Q: The target is a YCII-related domain-containing protein from Cellulomonas: MSTTTTWTVLLYGDEASWKALDGPALEALDASHRTFVARCAADGHEILASEQLEYAATARVVRRSAGRPAAPTDGPFAETAEQLGGFYLVRTADGVALAQLVAEVLTEDADIRPSVDHSA

The starting antibody Fv, numbered sequentially along each chain, is: VH: EVQLVESGGGLVQPDGSLRLSCAVSGYYISFLLDLNWIRQTPGKGLEWVASVRSNGATYYNPSVKGRITISRDGSKNTFYLQMNSLRAEDTAVYYCAKEILSPGVNFFDVWGQGTLVTVSS VL: DIQLTQSPSSLSASVGDRVTITCRASKSINKHDINLLNWYQQKPGRAPKLLIYAASKLWSGVPSRFSGSGSGTDFTLTISSLQPEDFATYYCQQSYDYLWTFGQGTKVEIK

This is the structural model for those sequences.
């Protein structure tokens, strides 16, 4: 009997590269995510939630100074080329297989970590 | 190869109700599929009616708000448009259309063939 | 609401002609350096089909004789060499605000 755990799949990419995609490449990117969803269903990885984020410039950023929040500012939060683009929240008995599926099917960079279980 | 097929159109009397269906094939609708209903009349052309996002959020054209409900049933891989208190101006061909998800752009990449709703007086 | 006005409402042209259709938005539809204007082709009895998105990007499978240009409020769809299969009505559509709207259409007839 396999025990399931929840994993958070954080997807990253270069926003300039995403903006430069042509129609065929954008269709392929969309199709890769449809394939990922279908493969998760077939392989017993239950997607609990997902979101695609707008570009980082649209964000509101809050930072702490001396334990207090500063007034919100515009994004991006990170001053790097790679920005968080979206996530999946996935329940699975096999997080290693999930990571292999992400590598096989999706084109984004990913940070895939087990989520803290607050039910204990 | 996502395909969308509308059904449930027909003749209905004013103040009547009708439920349109959009059956999806070639894709599971649980997540990452944003779906829209768009209607077309000779007089008004194309008019966006309603959206349901992959996260379940719904949006409506003010012209139909309060009379129309968009929903989905993942177990049947189908989206619905519940239409109540129908009026003559609701006579149109109704399309369901898939929206592409991409930061900063939105468009309808796959459309069904449409189903005709006629509200006779 | 953002109103889109197309010109002309209809036109007739011969095979091989260059055809130009304009779309004017009632306010700028540029957001974060992206012009949120899409073009669709609709043949009689058929659903609309996407041609151009983000004002100038050609969608997958669309012939290269179609192109889009413009920014802000003024946009153009061009068919560089009209083919018999290009007989259709063309619509612009804005995706700037969530209350998305379409132009009234431009009917292209081939002589």
């Amino acid at each position: 009997m396999s025990t399931t755990t929840t994993w958070t799949v954080l997807l990253y990419g270069d926003e300039a590269s995403w903006k430069a995609l042509d129609g065929p490449a954008l269709e392929a990117l969309d199709a890769s995510h449809r394939t990922f969803v279908a493969r998760c269903a077939a392989d017993g990885h239950e997607i609990l939630a997902s979101e695609q984020l707008e570009y980082a410039a649209t964000a509101r950023v809050v930072r702490r100074s001396a334990g207090r929040p500063a007034a919100p500012t515009d994004g991006p939060f990170a001053e790097t080329a790679e920005q968080l683009g979206g996530f999946y929240l996935v329940r699975t008995a096999d997080g290693v297989a999930l990571a292999q599926l992400v590598a096989e099917v999706l084109t984004e960079d990913a940070d895939i970590r087990p989520s803290v279980d607050h039910s204990a | 190869e996502v395909q969308l097929v509308e059904s449930g159109g027909g003749l209905v009397q004013p103040d009547g109700s009708l439920r349109l269906s959009c059956a999806v094939s070639g894709y599971y609708i649980s997540f990452l599929l944003d779906l829209n209903w768009i209607r077309q009349t000779p007089g008004k052309g194309l008019e966006w009616v309603a959206s349901v996002r992959s996260n379940g959020a719904t949006y409506y054209n003010p012209s139909v708000k309060g009379r129309i409900t968009i929903s989905r049933d993942g177990s049947k891989n189908t989206f619905y448009l519940q239409m109540n208190s129908l009026r003559a101006e609701d006579t149109a061909v109704y399309y369901c259309a898939k929206e592409i998800l991409s930061p900063g752009v939105n468009f309808f990449d796959v459309w069904g063939q449409g189903t005709l709703v006629t509200v006779s007086s | 609401d953002i109103q889109l006005t197309q010109s002309p409402s209809s036109l007739s042209a011969s095979v091989g002609d260059r055809v130009t259709i304009t779309c004017r938005a009632s306010k700028s539809i540029n957001k974060h350096d992206i012009n949120l204007l899409n073009w669709y082709q609709q043949k009689p009895g058929r659903a609309p089909k996407l041609l151009i998105y983000a004002a100038s990007k050609l969608w997958s499978g669309v012939p290269s004789r179609f192109s889009g240009s413009g920014s802000g409020t003024d946009f153009t769809l061009t068919i560089s060499s009209l083919q018999p299969e290009d007989f259709a009505t063309y619509y612009c559509q804005q995706s700037y605000d969530y209350l998305w709207t379409f132009g009234q259409g431009t009917k292209v007839e081939i002589k």

A: The structures and binding effects here are predictions, not measurements, and may be mistaken.

Q: What does VH L101->M do?

A: The score is essentially unchanged. Leucine and methionine both only graze target Q52, so the swap adds no contact. The starting design remains the template, the best design so far, on which each variant is built.

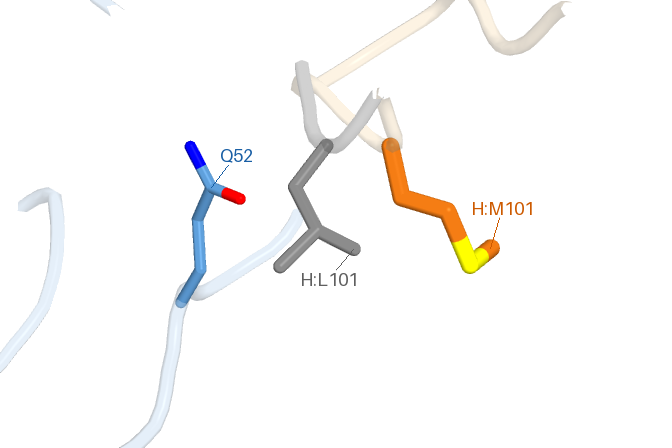
VH L101->M beside target Q52, with the old side chain gray, the new one orange and the target blue. Throughout, dashed lines are the polar contacts of just the one model drawn; a bond that most other predictions lack is treated as absent in the text.

Q: And VH Y28->R + VH S102->I + VL Y53->H?

A: The modelled interface deteriorates. VH I102 reaches target L26 and L29, but VH R28 loses the contact with target A38. VL Y53 lay against target G23 and L26 and hydrogen-bonded to the G23 backbone, whereas histidine only brushes them. These losses may outweigh the hydrophobic gain.

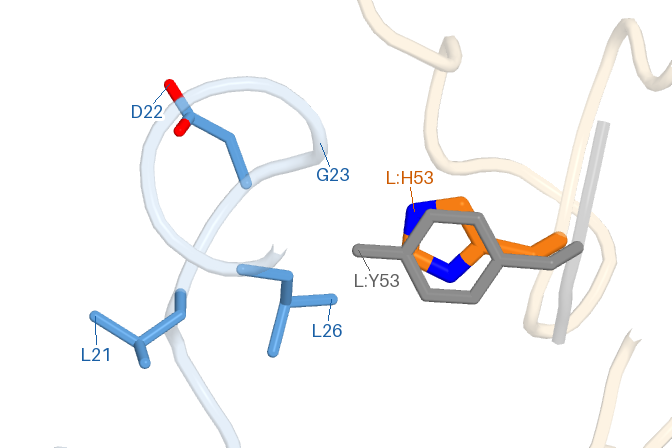
VL Y53->H near target L21, D22, G23 and L26.

Q: How does VH Y27->W + VL K57->S + VL S60->R fare?

A: It is far inferior by the score, with no reliable placement on the target. In the template, VH Y27 rests on target R34, VL K57 hydrogen-bonds to the backbone of target K19 and L21, and VL S60 to target E27. Which replacement does the damage is unclear.

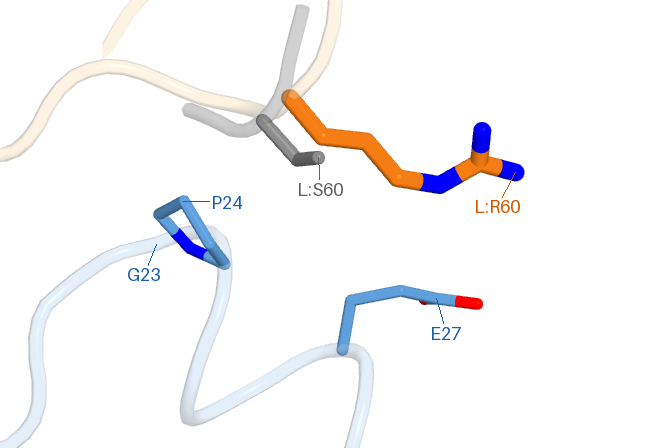
VL S60->R with target G23, P24 and E27.

Q: What about VH P103->R + VL I34->L + VL S60->R?

A: The modelled interface deteriorates sharply, and the binder's position becomes uncertain. Long, charged arginines replace compact residues: VH P103 against target Q52, E54 and Y55, and VL S60 against target P24 and E27. Crowding is plausible, but no mutation is isolated.

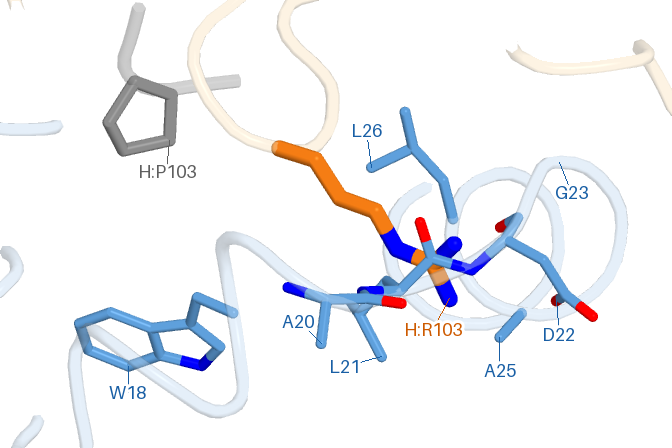
VH P103->R laid onto the template's pose, with target W18, L21 and L26.

Q: What comes of VH L101->Y + VH G104->R + VL I34->P?

A: This variant is inferior by the score. VH Y101 gains contact with target H33 and Q52, VH R104 reaches target W18 and Y55, and VL residue 34 still only skims Y55. However, VH P103 loses its hold on target Y55, and the VH G104 backbone bond to target E54 disappears. The mixed contacts do not clearly explain the decline.

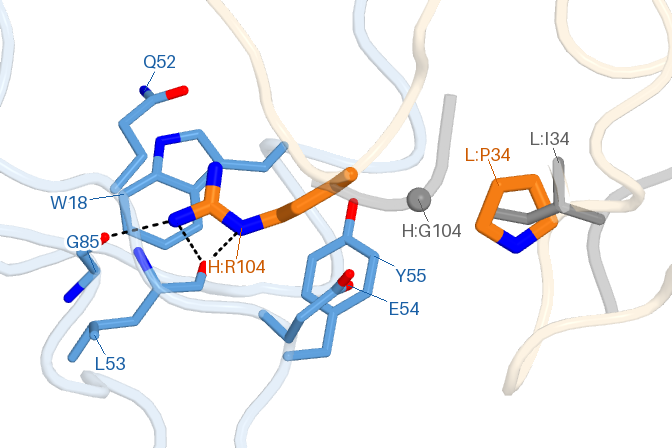
VH G104->R and VL I34->P around target W18, E54, Y55 and G85.

Q: And VH L32->I + VH G104->S + VL Y53->S?

A: The modelled interface deteriorates. VH I32 keeps target V37 and Y88 and adds H33, while VH S104 adds a hydrogen bond to target E54. But VL S53 makes no lasting contact. Losing the tyrosine ring over target G23 and L26 is a likely cost.

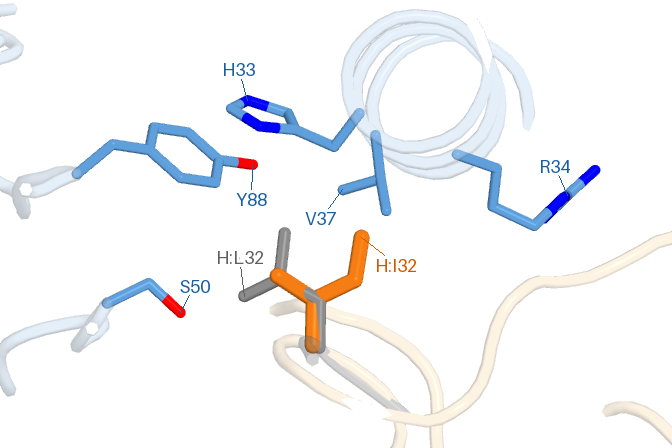
VH L32->I among target H33, V37 and Y88.

Q: What happens with VH L101->A + VH F107->Q + VL Y53->E?

A: It is far inferior by the score, and no dependable complex emerges. VH F107 and VL Y53 both cover target L26 in the template. Polar replacements probably suit that leucine poorly, though the alanine could also contribute.

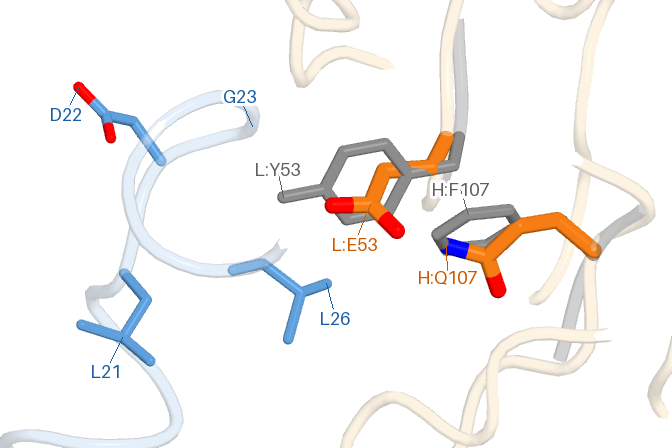
VL Y53->E and VH F107->Q laid onto the template's pose, near target G23 and L26.

Q: What does VH Y28->P do?

A: The modelled interface improves, making this the new template. The tyrosine touched target A38, whereas proline sits against V37 on the same helix. VH Y27 and the VH L32 backbone gain hydrogen bonds to target R34. The benefit may come from a resettling of CDR-H1.

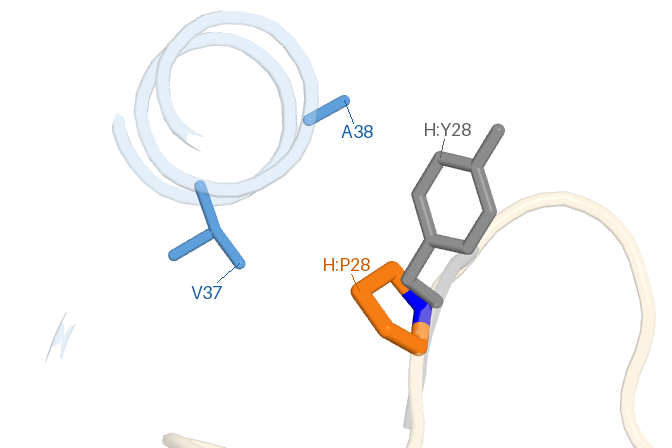
VH Y28->P beside target V37 and A38.

Q: How about VH L33->Y + VH L101->F + VL H32->F?

A: This is superior by the score, and all three mutations are carried forward. VH L33 hardly reached target R34, but tyrosine hydrogen-bonds to both R34 and D30. VH F101 keeps the contacts leucine makes in this template, with target D30, H33 and Q52. VL F32 retains target T58 and adds Y55, A57 and a backbone bond to K19. The gain could be shared among them.

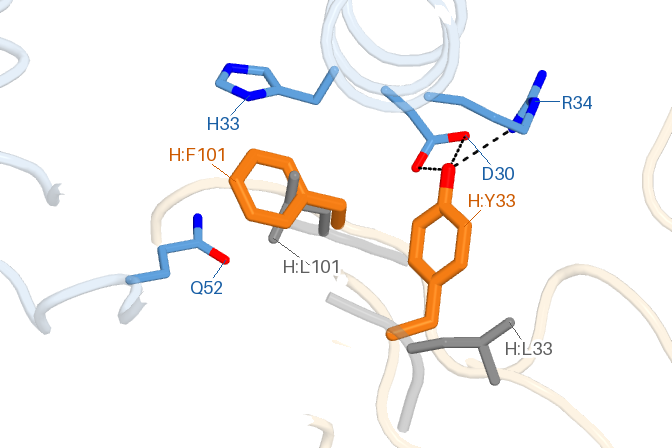
VH L101->F and VH L33->Y with target D30, H33, R34 and Q52.

Q: And VH N55->V + VH F101->H + VL K57->M?

A: The modelled interface deteriorates. VH V55 touches target E51 but cannot make asparagine's side-chain hydrogen bond. VH H101 lets go of target D30 and H33, and VL M57 lacks lysine's bonds to the backbone of target K19 and L21. Any of these losses may matter.

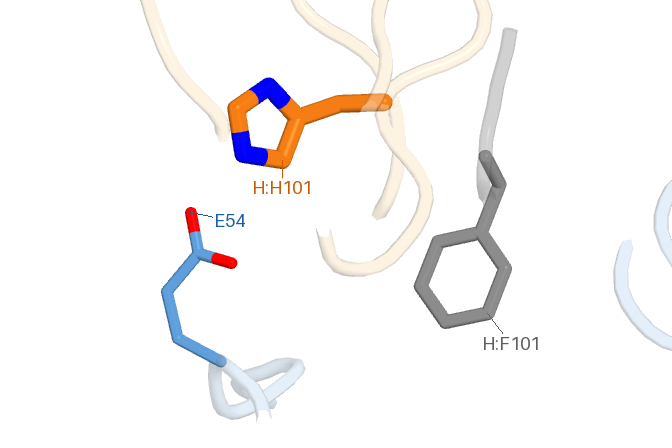
VH F101->H near target E54, with the old binder laid onto the new pose.

Q: What is the effect of VH P28->D + VH R53->K + VH P103->Y?

A: The variant is superior by the score and becomes the template. VH D28 stays against target V37, and VH K53 gives up a marginal contact with target E51. VH Y103 keeps proline's contacts with target W18, L29 and Y55, extends to G85 and hydrogen-bonds to E108. A ring with a polar tip seems suited to this pocket, although its effect is not isolated.

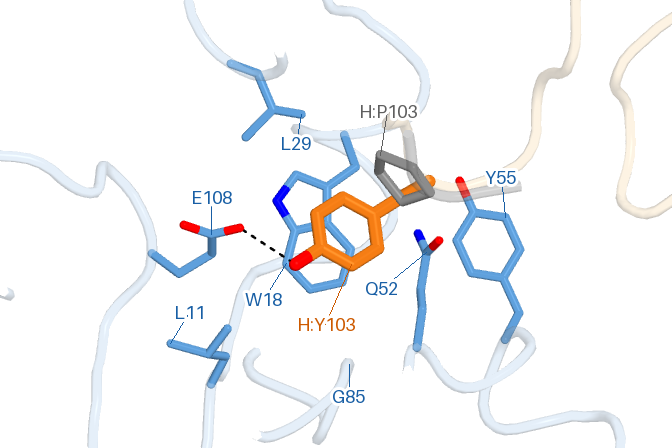
VH P103->Y among target W18, L29, Y55, G85 and E108.

Q: What about VH Y33->K + VH K98->H + VH I100->K?

A: The modelled interface deteriorates severely, leaving no trustworthy arrangement. All three original residues meet target D30: VH Y33 through hydrogen bonds, VH K98 through a salt bridge and VH I100 through close packing. The new lysines apparently cannot replace that fit, despite their complementary charge.

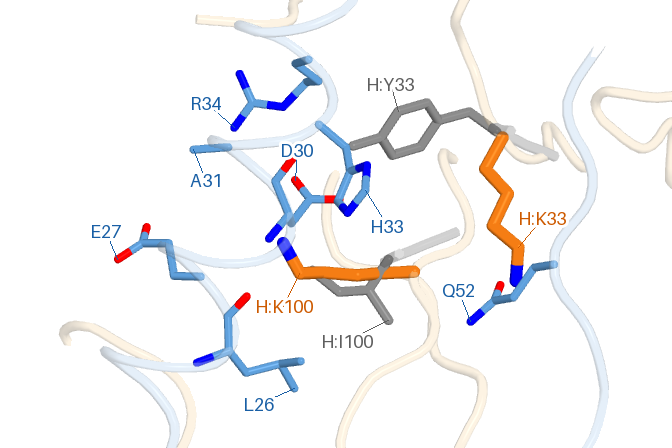
VH Y33->K and VH I100->K laid onto the template's pose, by target L26, D30 and R34.

Q: How does VH Y27->R fare?

A: By the score it is far inferior, and the binder cannot be placed with confidence. The tyrosine lay against target R34. Arginine removes that ring and may be repelled by the neighbouring positive charge.

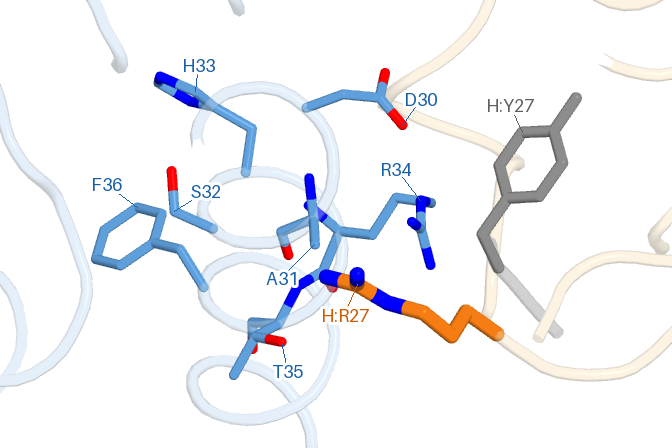
VH Y27->R laid onto the template's pose, with target D30 through F36.

Q: And VH Y33->L?

A: The modelled interface deteriorates greatly. Leucine loses the hydrogen bonds to target D30 and the packing against D30 and R34, while VH L32 slips from target S50 and E51. This single reversion isolates VH Y33 as important to predicted binding in this template.

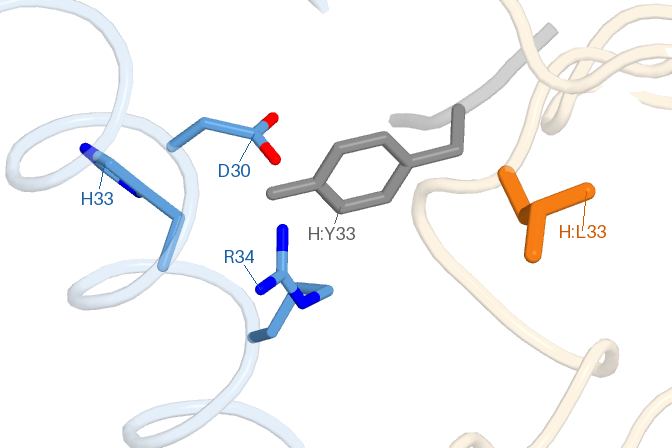
VH Y33->L beside target D30, H33 and R34.

Q: What does VH L32->H + VH S102->R + VH G104->D do?

A: It is far inferior by the score, with no credible docking. In the template, VH L32 nestles among target H33, S50, E51 and Y88, VH S102 lies by target L26 and Q52, and VH G104 skims target Y55. Larger or more polar residues may not fit, but the cause is unresolved.

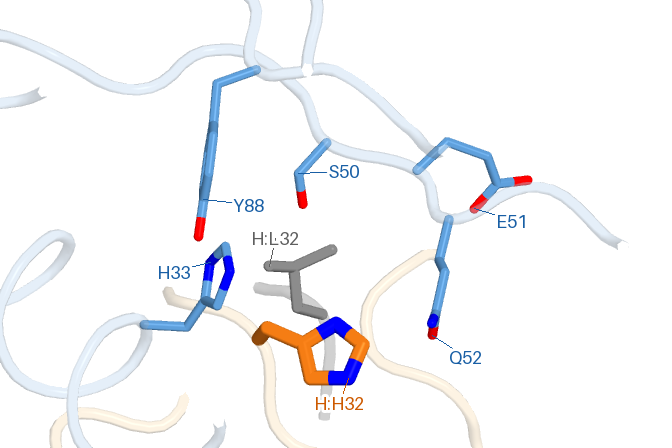
VH L32->H laid onto the template's pose, among target H33, S50, E51 and Y88.

Q: Which design is best overall?

A: The one carrying VH Y28->D + VH L33->Y + VH R53->K + VH L101->F + VH P103->Y + VL H32->F. It is far superior to the start by the score, and its interface is confidently predicted: VH: EVQLVESGGGLVQPDGSLRLSCAVSGYDISFLYDLNWIRQTPGKGLEWVASVKSNGATYYNPSVKGRITISRDGSKNTFYLQMNSLRAEDTAVYYCAKEIFSYGVNFFDVWGQGTLVTVSS VL: DIQLTQSPSSLSASVGDRVTITCRASKSINKFDINLLNWYQQKPGRAPKLLIYAASKLWSGVPSRFSGSGSGTDFTLTISSLQPEDFATYYCQQSYDYLWTFGQGTKVEIK

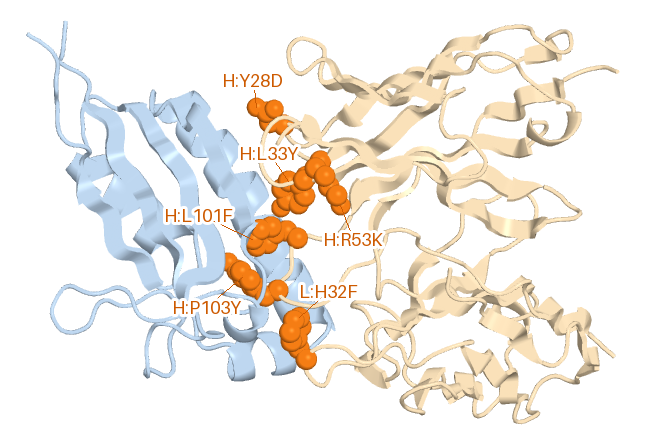
The final complex, with the target pale blue, the binder pale orange and side chains that differ from the start as orange spheres.

Q: What does this target want from a binder?

A: The predictions favor aromatic residues that both pack and hydrogen-bond. The clearest evidence is at the target helix bearing D30 and R34, where single mutations support VH Y33 and VH Y27. VH K98 supplies a salt bridge there, with hydrophobic VH L32, I100 and F101 nearby. At VH position 28, proline and aspartate both appear in improved designs, touching target V37.

Combined mutations give less certain support to VH Y103 in the pocket around target W18 and E108, VL F32 against target Y55 and T58, and VL Y53 with VH F107 over target L26.

The predictions disfavor arginine at VH 27 and leucine at VH 33. More tentatively, they argue against stripping the rings from target L26, or putting charged residues in place of the small VH S102, VH G104 and VL S60. Added contacts do not reliably help when established ones are lost.